# A nanobody against an acidic helical face of a bacterial Na+/phosphate symporter

An asparagine sits in the middle of this site, with a run of acidic side chains on one flank and a small hydrophobic patch on the other. The target is a bacterial Na+/phosphate symporter, possibly just one domain of it, and the binder is a 117-residue nanobody.

Target sequence: MSVLRELKTSLLDWEARVVLESLSREIQRLKDIAENSTDEDEAADAGNDCLEVVGLKERLETEAASVFGDQIKDFSRDEV

Starting nanobody: QVQLQESGGGLVQAGGSLRLSCKASGIALDLYSMTWYRQAPGKERELVALILPSDASFTVDSVKGRFTISRDNVQNTVYLEMNNLKPEDTAVYYCNAKDSETKKRYWGQGTQVTVSS

Predicted structure:
């Protein structure tokens, strides 16, 4: 059984925006692999990873919005 | 022995609906990522939808809004609810389970879906 450890840190508004934008790009990259790869394992693994990164982004958006206001959220849609 | 059994396929008119089931035995679904694939005649097998142990789910753009993957851990069954079916959805649909620890994959035998225009 693995022991889960957590990193605790603080982010400024602009740092949170950079992280959220980077997660959006990673989500799109993983979605493209899941939809277009002819390697069944690669496609499924990318879909799995995409969902995990979506969950991370949603949690960070919720936390960032509680501190900086809803305008911190990305206007482009990350649909999976 | 792990076994996956798909059911619910058949012939349906365009615009119709079907619900596919994938019943599992030998595994508890809450430890597995479950995936539906399909293979149309003359084409490679392609990902359609997947669902994580957390119930987070992903569907490909070509079926988004029309297909929904879900899981019932009590029945140990994964579903693919297919609405507004189109002739291009005609394929054999396969259920797949992947153990996140061992990385081993298990496949069902497939169920045929045929959508007439």
């Amino acid at each position: 059984m693995s022991v889960l450890r957590e990193l605790k840190t603080s982010l400024l508004d602009w740092e949170a925006r950079v992280v959220l934008e980077s997660l959006s790009r990673e989500i799109q990259r993983l979605k493209d692999i899941a939809e277009n790869s002819t390697d069944e394992d690669e496609a499924a693994d990318a879909g799995n990873d995409c969902l995990e990164v979506v969950g991370l982004k949603e949690r960070l958006e919720t936390e960032a919005a509680s501190v900086f206001g809803d305008q911190i959220k990305d206007f482009s849609r990350d649909e999976v | 022995q792990v076994q996956l059994q798909e059911s619910g396929g058949g012939l349906v008119q365009a615009g119709g609906s079907l619900r596919l089931s994938c019943k599992a035995s030998g595994i508890a679904l809450d430890l597995y990522s479950m995936t539906w694939y399909r293979q149309a005649p003359g084409k490679e097998r392609e990902l359609v939808a997947l669902i994580l142990p957390s119930d987070a789910s992903f569907t490909v753009d070509s079926v988004k809004g029309r297909f929904t993957i879900s899981r019932d851990n009590v029945q140990n069954t994964v579903y693919l609810e297919m609405n507004n079916l189109k002739p291009e959805d005609t394929a054999v649909y396969y259920c797949n389970a992947k153990d996140s620890e061992t990385k081993k994959r298990y496949w069902g035998q497939g169920t045929q879906v045929t959508v007439s225009s």

All structures and effects described here came from computation on modelled interfaces, and none from experiment. Residues are numbered sequentially along each chain, not by an antibody scheme. Every change was made in the nanobody, and the residues it is said to contact are the target's. Each variant was built on, and compared with, the best design so far, called the reference.

In the starting model, that asparagine, Asn48, met the nanobody's Ser33 (CDR1), Leu50 and Leu52 (CDR2). CDR3 faced the target's Asp41 and Asp45, while the nanobody's framework held Glu40.

## CDR3 and the acidic flank

The first variant combined Ser100→Arg, Lys104→Glu and Arg105→Lys in CDR3. Ser100 and Lys104 had no steady contacts, while Arg105 formed salt bridges with Asp41 and Asp45. Predicted binding was improved, and this became the reference. Arg100 bridged to Asp45 and Asp49 and hydrogen-bonded to Asn48, Lys105 kept only the Asp41 bridge, and Glu104 made no steady contact. A long cation reaching more of the acidic flank is the likely benefit, though no change was tested separately.

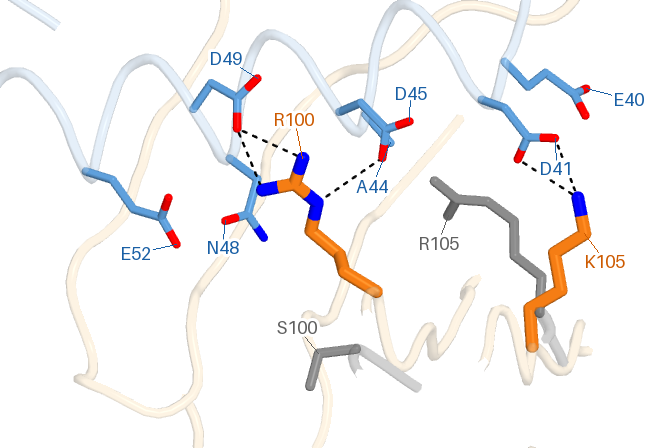
Ser100→Arg and Arg105→Lys near the target's Asp41, Asp45, Asn48 and Asp49, with old side chains in gray, new ones in orange and target residues in blue. Each close-up shows one of several predicted models, with close polar atoms joined by dashes; the discussion ignores those that don't recur across predictions.

## The middle of the site and the hydrophobic patch

Ser33→Lys, Leu50→Asp and Leu52→Asn came next. Ser33 had hydrogen-bonded to Asn48, Leu50 lay against Gly47 and Asn48, and Leu52 against Asn48 and Leu51. Computed binding went down sharply, and the nanobody could not be placed reliably. Trading two leucines for short polar groups probably removed central packing, and burying an aspartate against an acidic target would be costly.

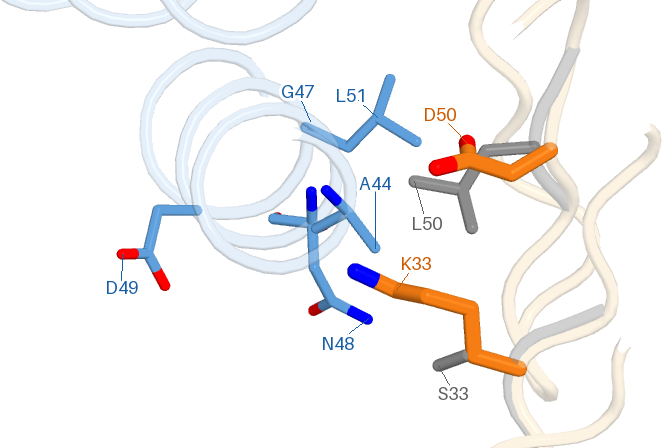
Leu50→Asp and Ser33→Lys laid onto the reference's pose, near the target's Gly47, Asn48 and Leu51.

Another variant carried Leu50→Asn, Phe58→Val and Arg100→Gln. Leu50 and Arg100 held the contacts just described, and Phe58, in CDR2, covered Lys31, Ala34, Leu51 and Val80. The result was a large predicted loss, with no trustworthy binding mode. Two hydrophobic side chains and a charge were altered together, so any of them could have been responsible.

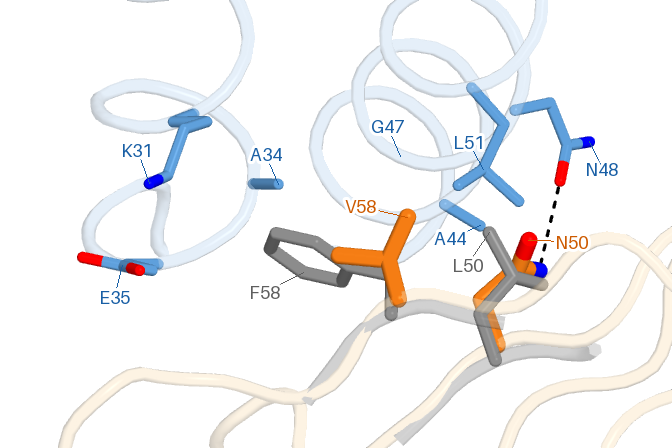
Phe58→Val and Leu50→Asn with the target's Lys31, Ala34, Gly47, Asn48 and Leu51.

Phe58→Val was also tried with Ser57→Met and Arg100→Tyr. Ser57 only grazed Leu51 and Val80, unlike the well-engaged Phe58 and Arg100. This variant was predicted to bind much more weakly, and its placement was again uncertain. Leu50 was intact here, which suggests that the ring at 58, the charge at 100 or both mattered in their own right.

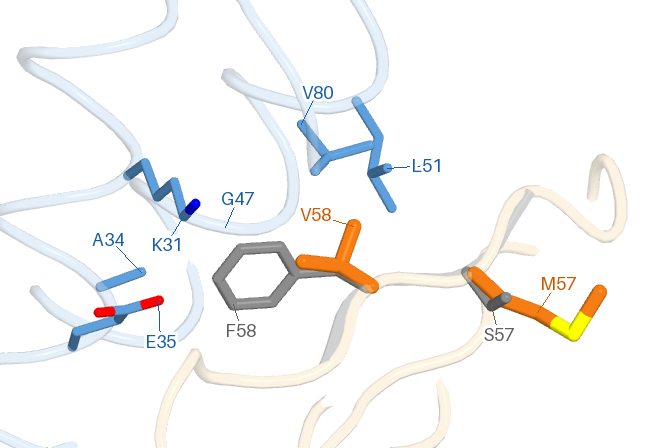
Phe58→Val and Ser57→Met laid onto the reference's pose, near the target's Lys31, Ala34, Leu51 and Val80.

Leu52→His, on its own, replaced the CDR2 side chain resting on Asn48 and Leu51. Computed binding went up, and the variant became the reference. His52 packed against the target's Asn48 and Glu52 and hydrogen-bonded to the latter. Histidine probably suited this polar edge because its ring offers both a packing surface and a hydrogen-bond donor. Nearby, the nanobody's Arg100 lost its bonds to Asp45 and Asn48.

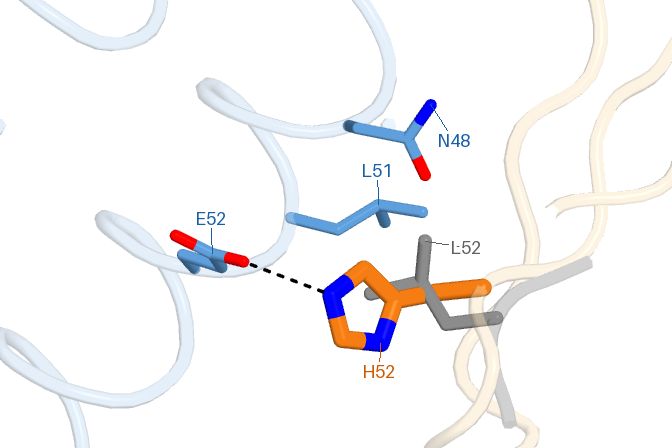
Leu52→His beside the target's Asn48, Leu51 and Glu52.

## Around Asn48

Ser33→Phe was combined with Lys103→Arg and Glu104→Val in CDR3. Ser33 had its hydrogen bond to Asn48, Lys103 brushed Asp45, and Glu104 had no steady partner. Predicted binding was reduced. Arg103 gained a salt bridge with Asp45 and Val104 stayed clear. Phe33 leaned on Asn48 without a hydrogen bond, while His52 and Arg100 stopped packing there, so the ring may have crowded out its neighbours.

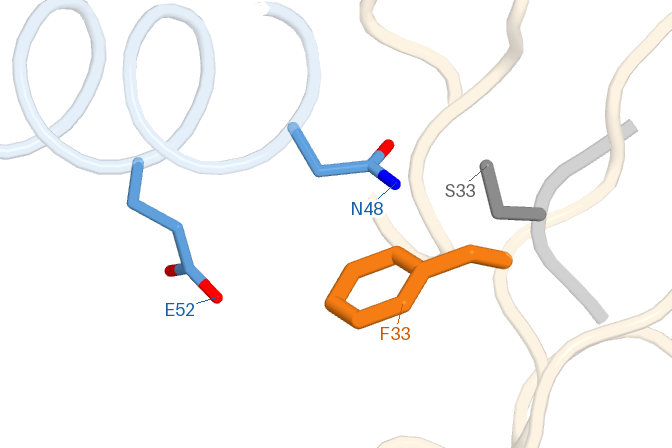
Ser33→Phe with the target's Asn48 and Glu52.

The next variant made the changes Asp30→Ser, Ser33→Ile and Lys98→Arg. Asp30 in CDR1 had no steady contact, Ser33 bonded to Asn48, and Lys98 in CDR3 bridged to Asp41 and Asp45. Predicted binding was essentially unchanged, so the reference stood. Ser30 stayed off the target, and Ile33 exchanged the hydrogen bond for packing. Arg98 kept both bridges and also lay against both aspartates. A gain and a loss may have cancelled.

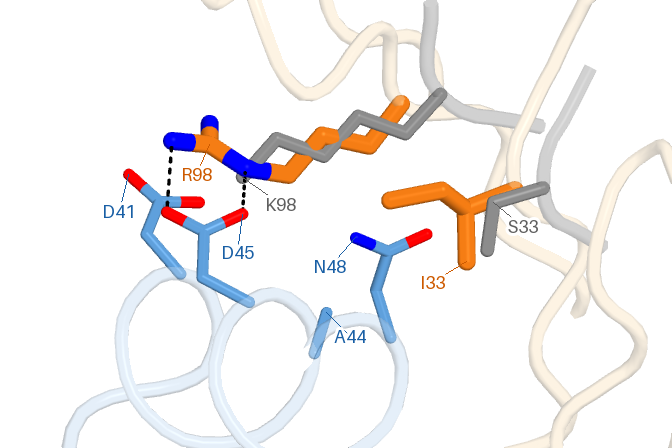
Lys98→Arg and Ser33→Ile with the target's Asp41, Ala44, Asp45 and Asn48.

Ser33→Leu, Leu50→Met and Lys103→Arg altered the serine bonded to Asn48, the leucine lying on Ala44, Gly47 and Asn48, and the lysine skimming Asp45. Together they were predicted to impair binding. Leu33 packed against Ala44 and Asn48, Met50 shifted from Asn48 to Leu51, and Arg103 again bridged to Asp45. The framework's Tyr37 lost its hold on Glu40, so reshaping the centre may have unsettled the edge.

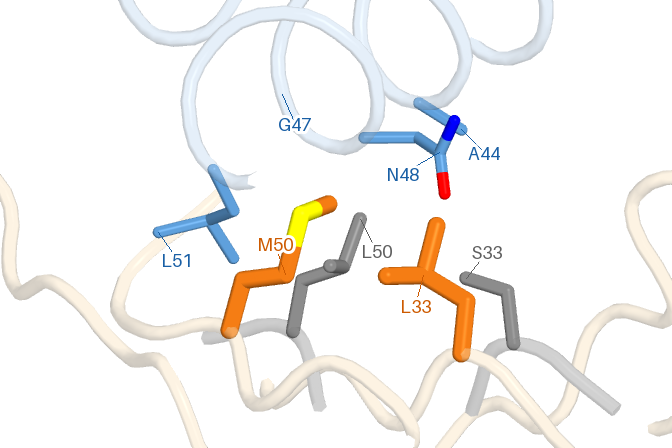
Ser33→Leu and Leu50→Met with the target's Ala44, Gly47, Asn48 and Leu51.

Within CDR2, Leu50→Thr was joined by Ala56→Tyr and Ser57→Thr. Leu50 spanned Ala44, Gly47 and Asn48, Ala56 touched Leu51, and Ser57 was marginal. Computed binding fell steeply. Tyr56 spread over Leu51, Val54, Gly55 and Glu58, hydrogen-bonding to the last, and Thr57 remained marginal. Thr50, however, hardly reached the target. New contacts at the rim apparently could not make up for lost packing in the middle.

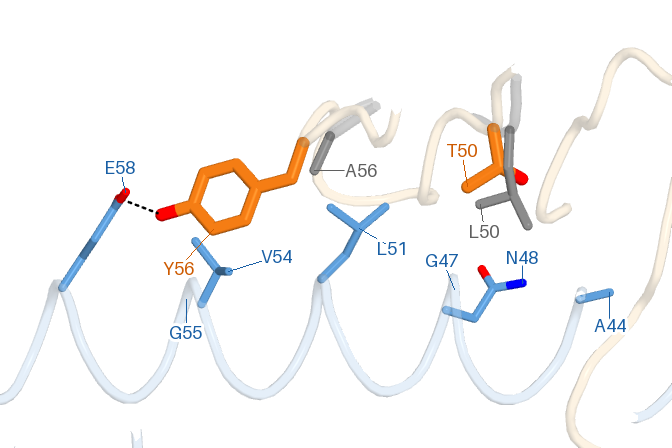
Ala56→Tyr and Leu50→Thr with the target's Ala44, Gly47, Asn48, Leu51, Val54 and Glu58.

Ser33→Ile was then made alone, at the serine that hydrogen-bonded to Asn48. The variant was predicted to bind more weakly. Ile33 packed against Asn48, but the hydrogen bond was gone and neither Leu50 nor His52 still packed there. This isolated a preference for serine over isoleucine, and implied that Asp30→Ser or, more plausibly, Lys98→Arg had offset the cost earlier.

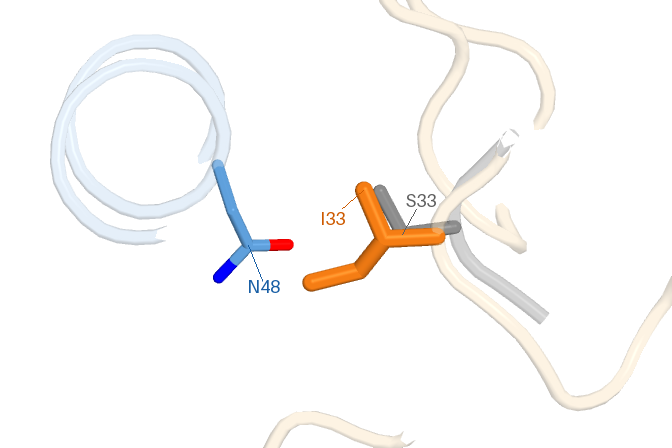
Ser33→Ile next to the target's Asn48.

## The Leu51 patch and the aspartates

Ala56→Ile, Phe58→Ile and Arg100→His were applied together. Ala56 touched Leu51, and Phe58 covered Lys31, Ala34, Glu35, Leu51 and Val80. Arg100 in this reference lay on Asn48 and bridged to Asp49 and Glu52. A predicted loss followed. Ile56 still touched only Leu51, Ile58 retained just Lys31 and Leu51, and His100 kept Asn48 but neither bridge. Less coverage of the patch and less charge pairing probably both contributed.

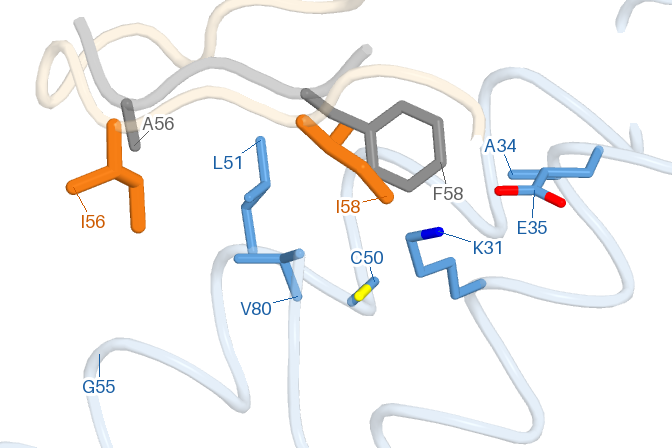
Phe58→Ile and Ala56→Ile with the target's Lys31, Ala34, Glu35, Leu51 and Val80.

His52→Asn, Phe58→Lys and Lys98→Tyr replaced the histidine bonded to Glu52, the ring over the patch and the lysine bridging Asp41 and Asp45. Predicted binding was greatly reduced. Asn52 touched only Leu51. Lys58 bridged to Glu35 and kept Leu51 and Val80 but left Lys31 and Ala34, and Tyr98 hydrogen-bonded to Asp45 with no salt bridge. Each new residue found a partner, but seemingly a poorer set than before.

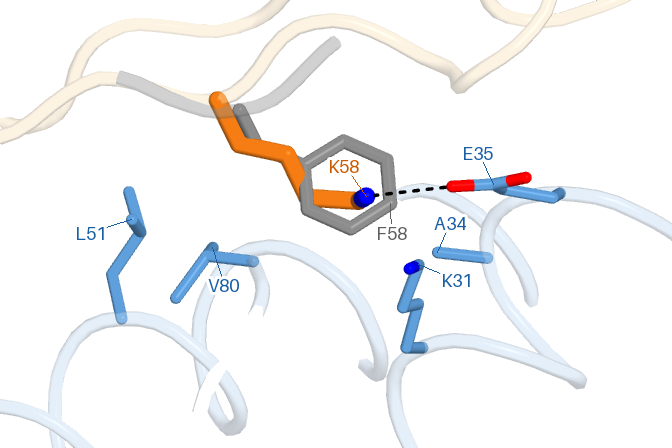
Phe58→Lys with the target's Lys31, Ala34, Glu35, Leu51 and Val80.

Asp55→Gly and Ser57→Thr in CDR2 accompanied Lys98→Arg. Asp55 had no steady contact, Ser57 grazed Leu51 and Val80, and Lys98 paired with Asp41 and Asp45. This variant was predicted to bind more tightly and took over as the reference. Arg98 kept both bridges and added packing on Asp41, while Phe58 extended to Cys50. Gly55 made no steady contact and Thr57 only brushed Leu51. Arginine's broad charged group may suit the paired aspartates, and shedding a negative charge may also have helped, but the credit cannot be divided.

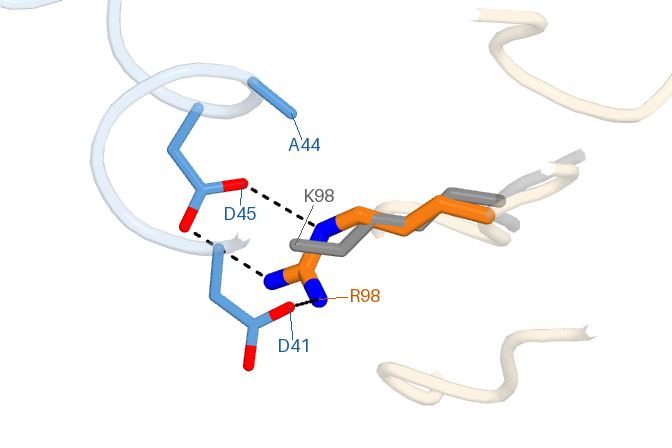
Lys98→Arg with the target's Asp41, Ala44 and Asp45.

Thr57→Ala alone shortened a residue in only glancing contact with Leu51. Computed binding went down. Ala57 touched Leu51 just as lightly, and Lys103 even gained a bridge to Asp45, so the contacts did not explain the result. Threonine may help shape the strand that carries Phe58.

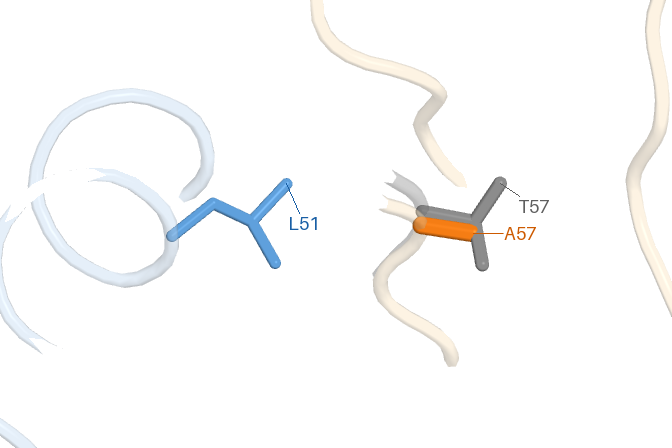
Thr57→Ala near the target's Leu51.

Ser33→Thr, Ala56→Gln and Arg98→Leu changed the residues meeting Asn48, Leu51 and the Asp41–Asp45 pair, respectively. The combination was predicted to impair binding. Thr33 preserved the hydrogen bond and Gln56 still lay on Leu51, whereas Leu98 scarcely reached Ala44 and Asp45. The two lost salt bridges were the likeliest cause, although Arg100 picked up Asp45.

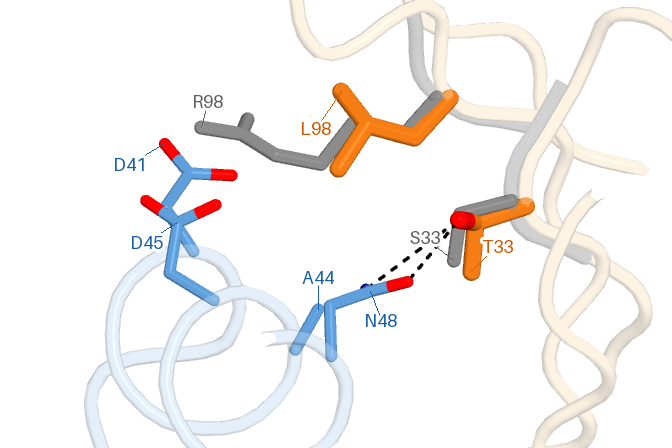
Arg98→Leu and Ser33→Thr with the target's Asp41, Ala44, Asp45 and Asn48.

## CDR1 and CDR2 side chains

Leu29→Ile and Leu31→Ala in CDR1 were paired with Pro53→Ile in CDR2. Neither leucine contacted the target steadily, and Pro53 only skimmed Asn48. There was no appreciable difference in predicted binding, and the reference was kept. None of the new side chains made a steady contact, consistent with positions outside the working interface.

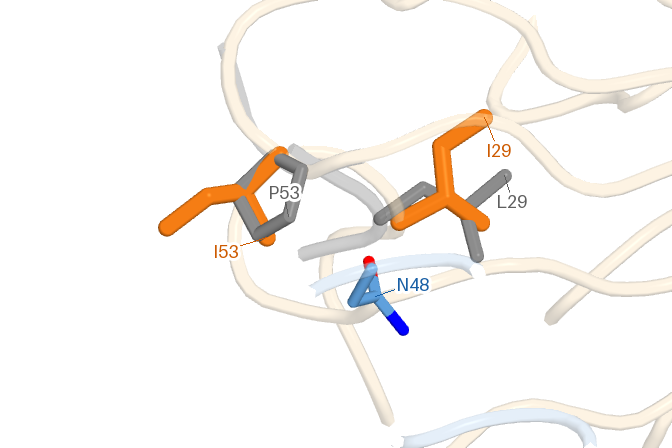
Pro53→Ile and Leu29→Ile with the target's Asn48.

Ser33→Lys, Phe58→Leu and Arg100→Lys replaced the serine bonded to Asn48, the ring on the patch and the arginine bridging Asp49 and Glu52. Predicted binding was reduced. Lys33 merely packed on Asn48, and Lys100 lay against Asp45 without a salt bridge. Leu58 contacted Gly47, Cys50, Leu51 and Val80 but left Lys31, Ala34 and Glu35. Keeping the general character of positions 58 and 100 may not have been enough without the original reach.

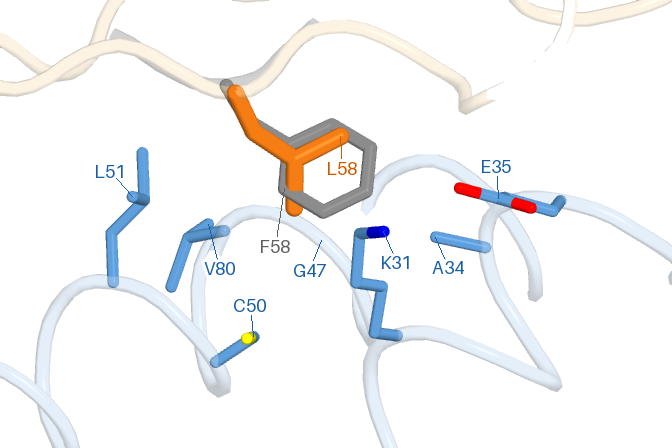
Phe58→Leu with the target's Lys31, Ala34, Glu35, Gly47, Cys50, Leu51 and Val80.

Phe58→Trp, made alone, enlarged the ring that covered Lys31, Ala34, Glu35, Cys50, Leu51 and Val80. It was predicted to bind more weakly. Trp58 touched the same residues, so the contacts gave no explanation. The larger ring may simply have fitted less well.

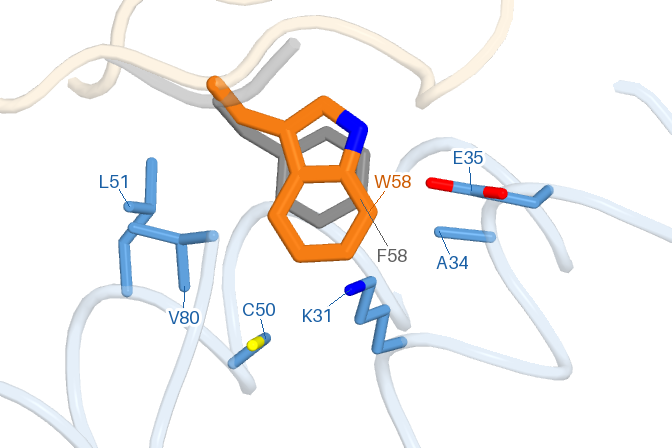
Phe58→Trp with the target's Lys31, Ala34, Glu35, Cys50, Leu51 and Val80.

## What the site asks of a binder

The best design was the reference established by Asp55→Gly, Ser57→Thr and Lys98→Arg, which also carried Leu52→His, Ser100→Arg, Lys104→Glu and Arg105→Lys. Its predicted binding was greatly improved over the start, although the modelled interface was only moderately confident.

Best design: QVQLQESGGGLVQAGGSLRLSCKASGIALDLYSMTWYRQAPGKERELVALIHPSGATFTVDSVKGRFTISRDNVQNTVYLEMNNLKPEDTAVYYCNARDRETKEKYWGQGTQVTVSS

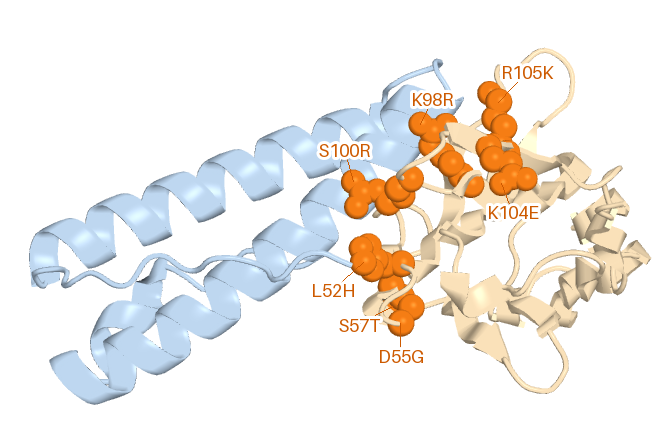
The whole final complex, with the target in pale blue, the nanobody in pale orange and side chains that differ from the start as orange spheres.

Along the acidic flank, the predictions favored long cations: the nanobody's Arg98 against Asp41 and Asp45, Arg100 against Asp49 and Glu52, and Lys105 against Asp41. Around the target's Asn48, they favored a small hydrogen-bonding serine at 33, leucine at 50, and histidine at 52 reaching Glu52. For the patch around the target's Leu51 they favored phenylalanine at 58, with threonine preferred to alanine beside it at 57.

The nanobody's framework also carried part of the interface, with Tyr37, Arg45 and Trp107 on Glu40 and Asp61 paired with Lys31, but these positions were never varied. Nanobody positions 29, 31 and 53 tolerated the changes tried.

The predictions argued against bulky residues at 33, short polar ones at 50, neutral ones at 98 or 100, and either shrinking or enlarging the ring at 58. Of these warnings, only isoleucine at 33 and tryptophan at 58 were tested singly, and the rest were inferred from combined changes.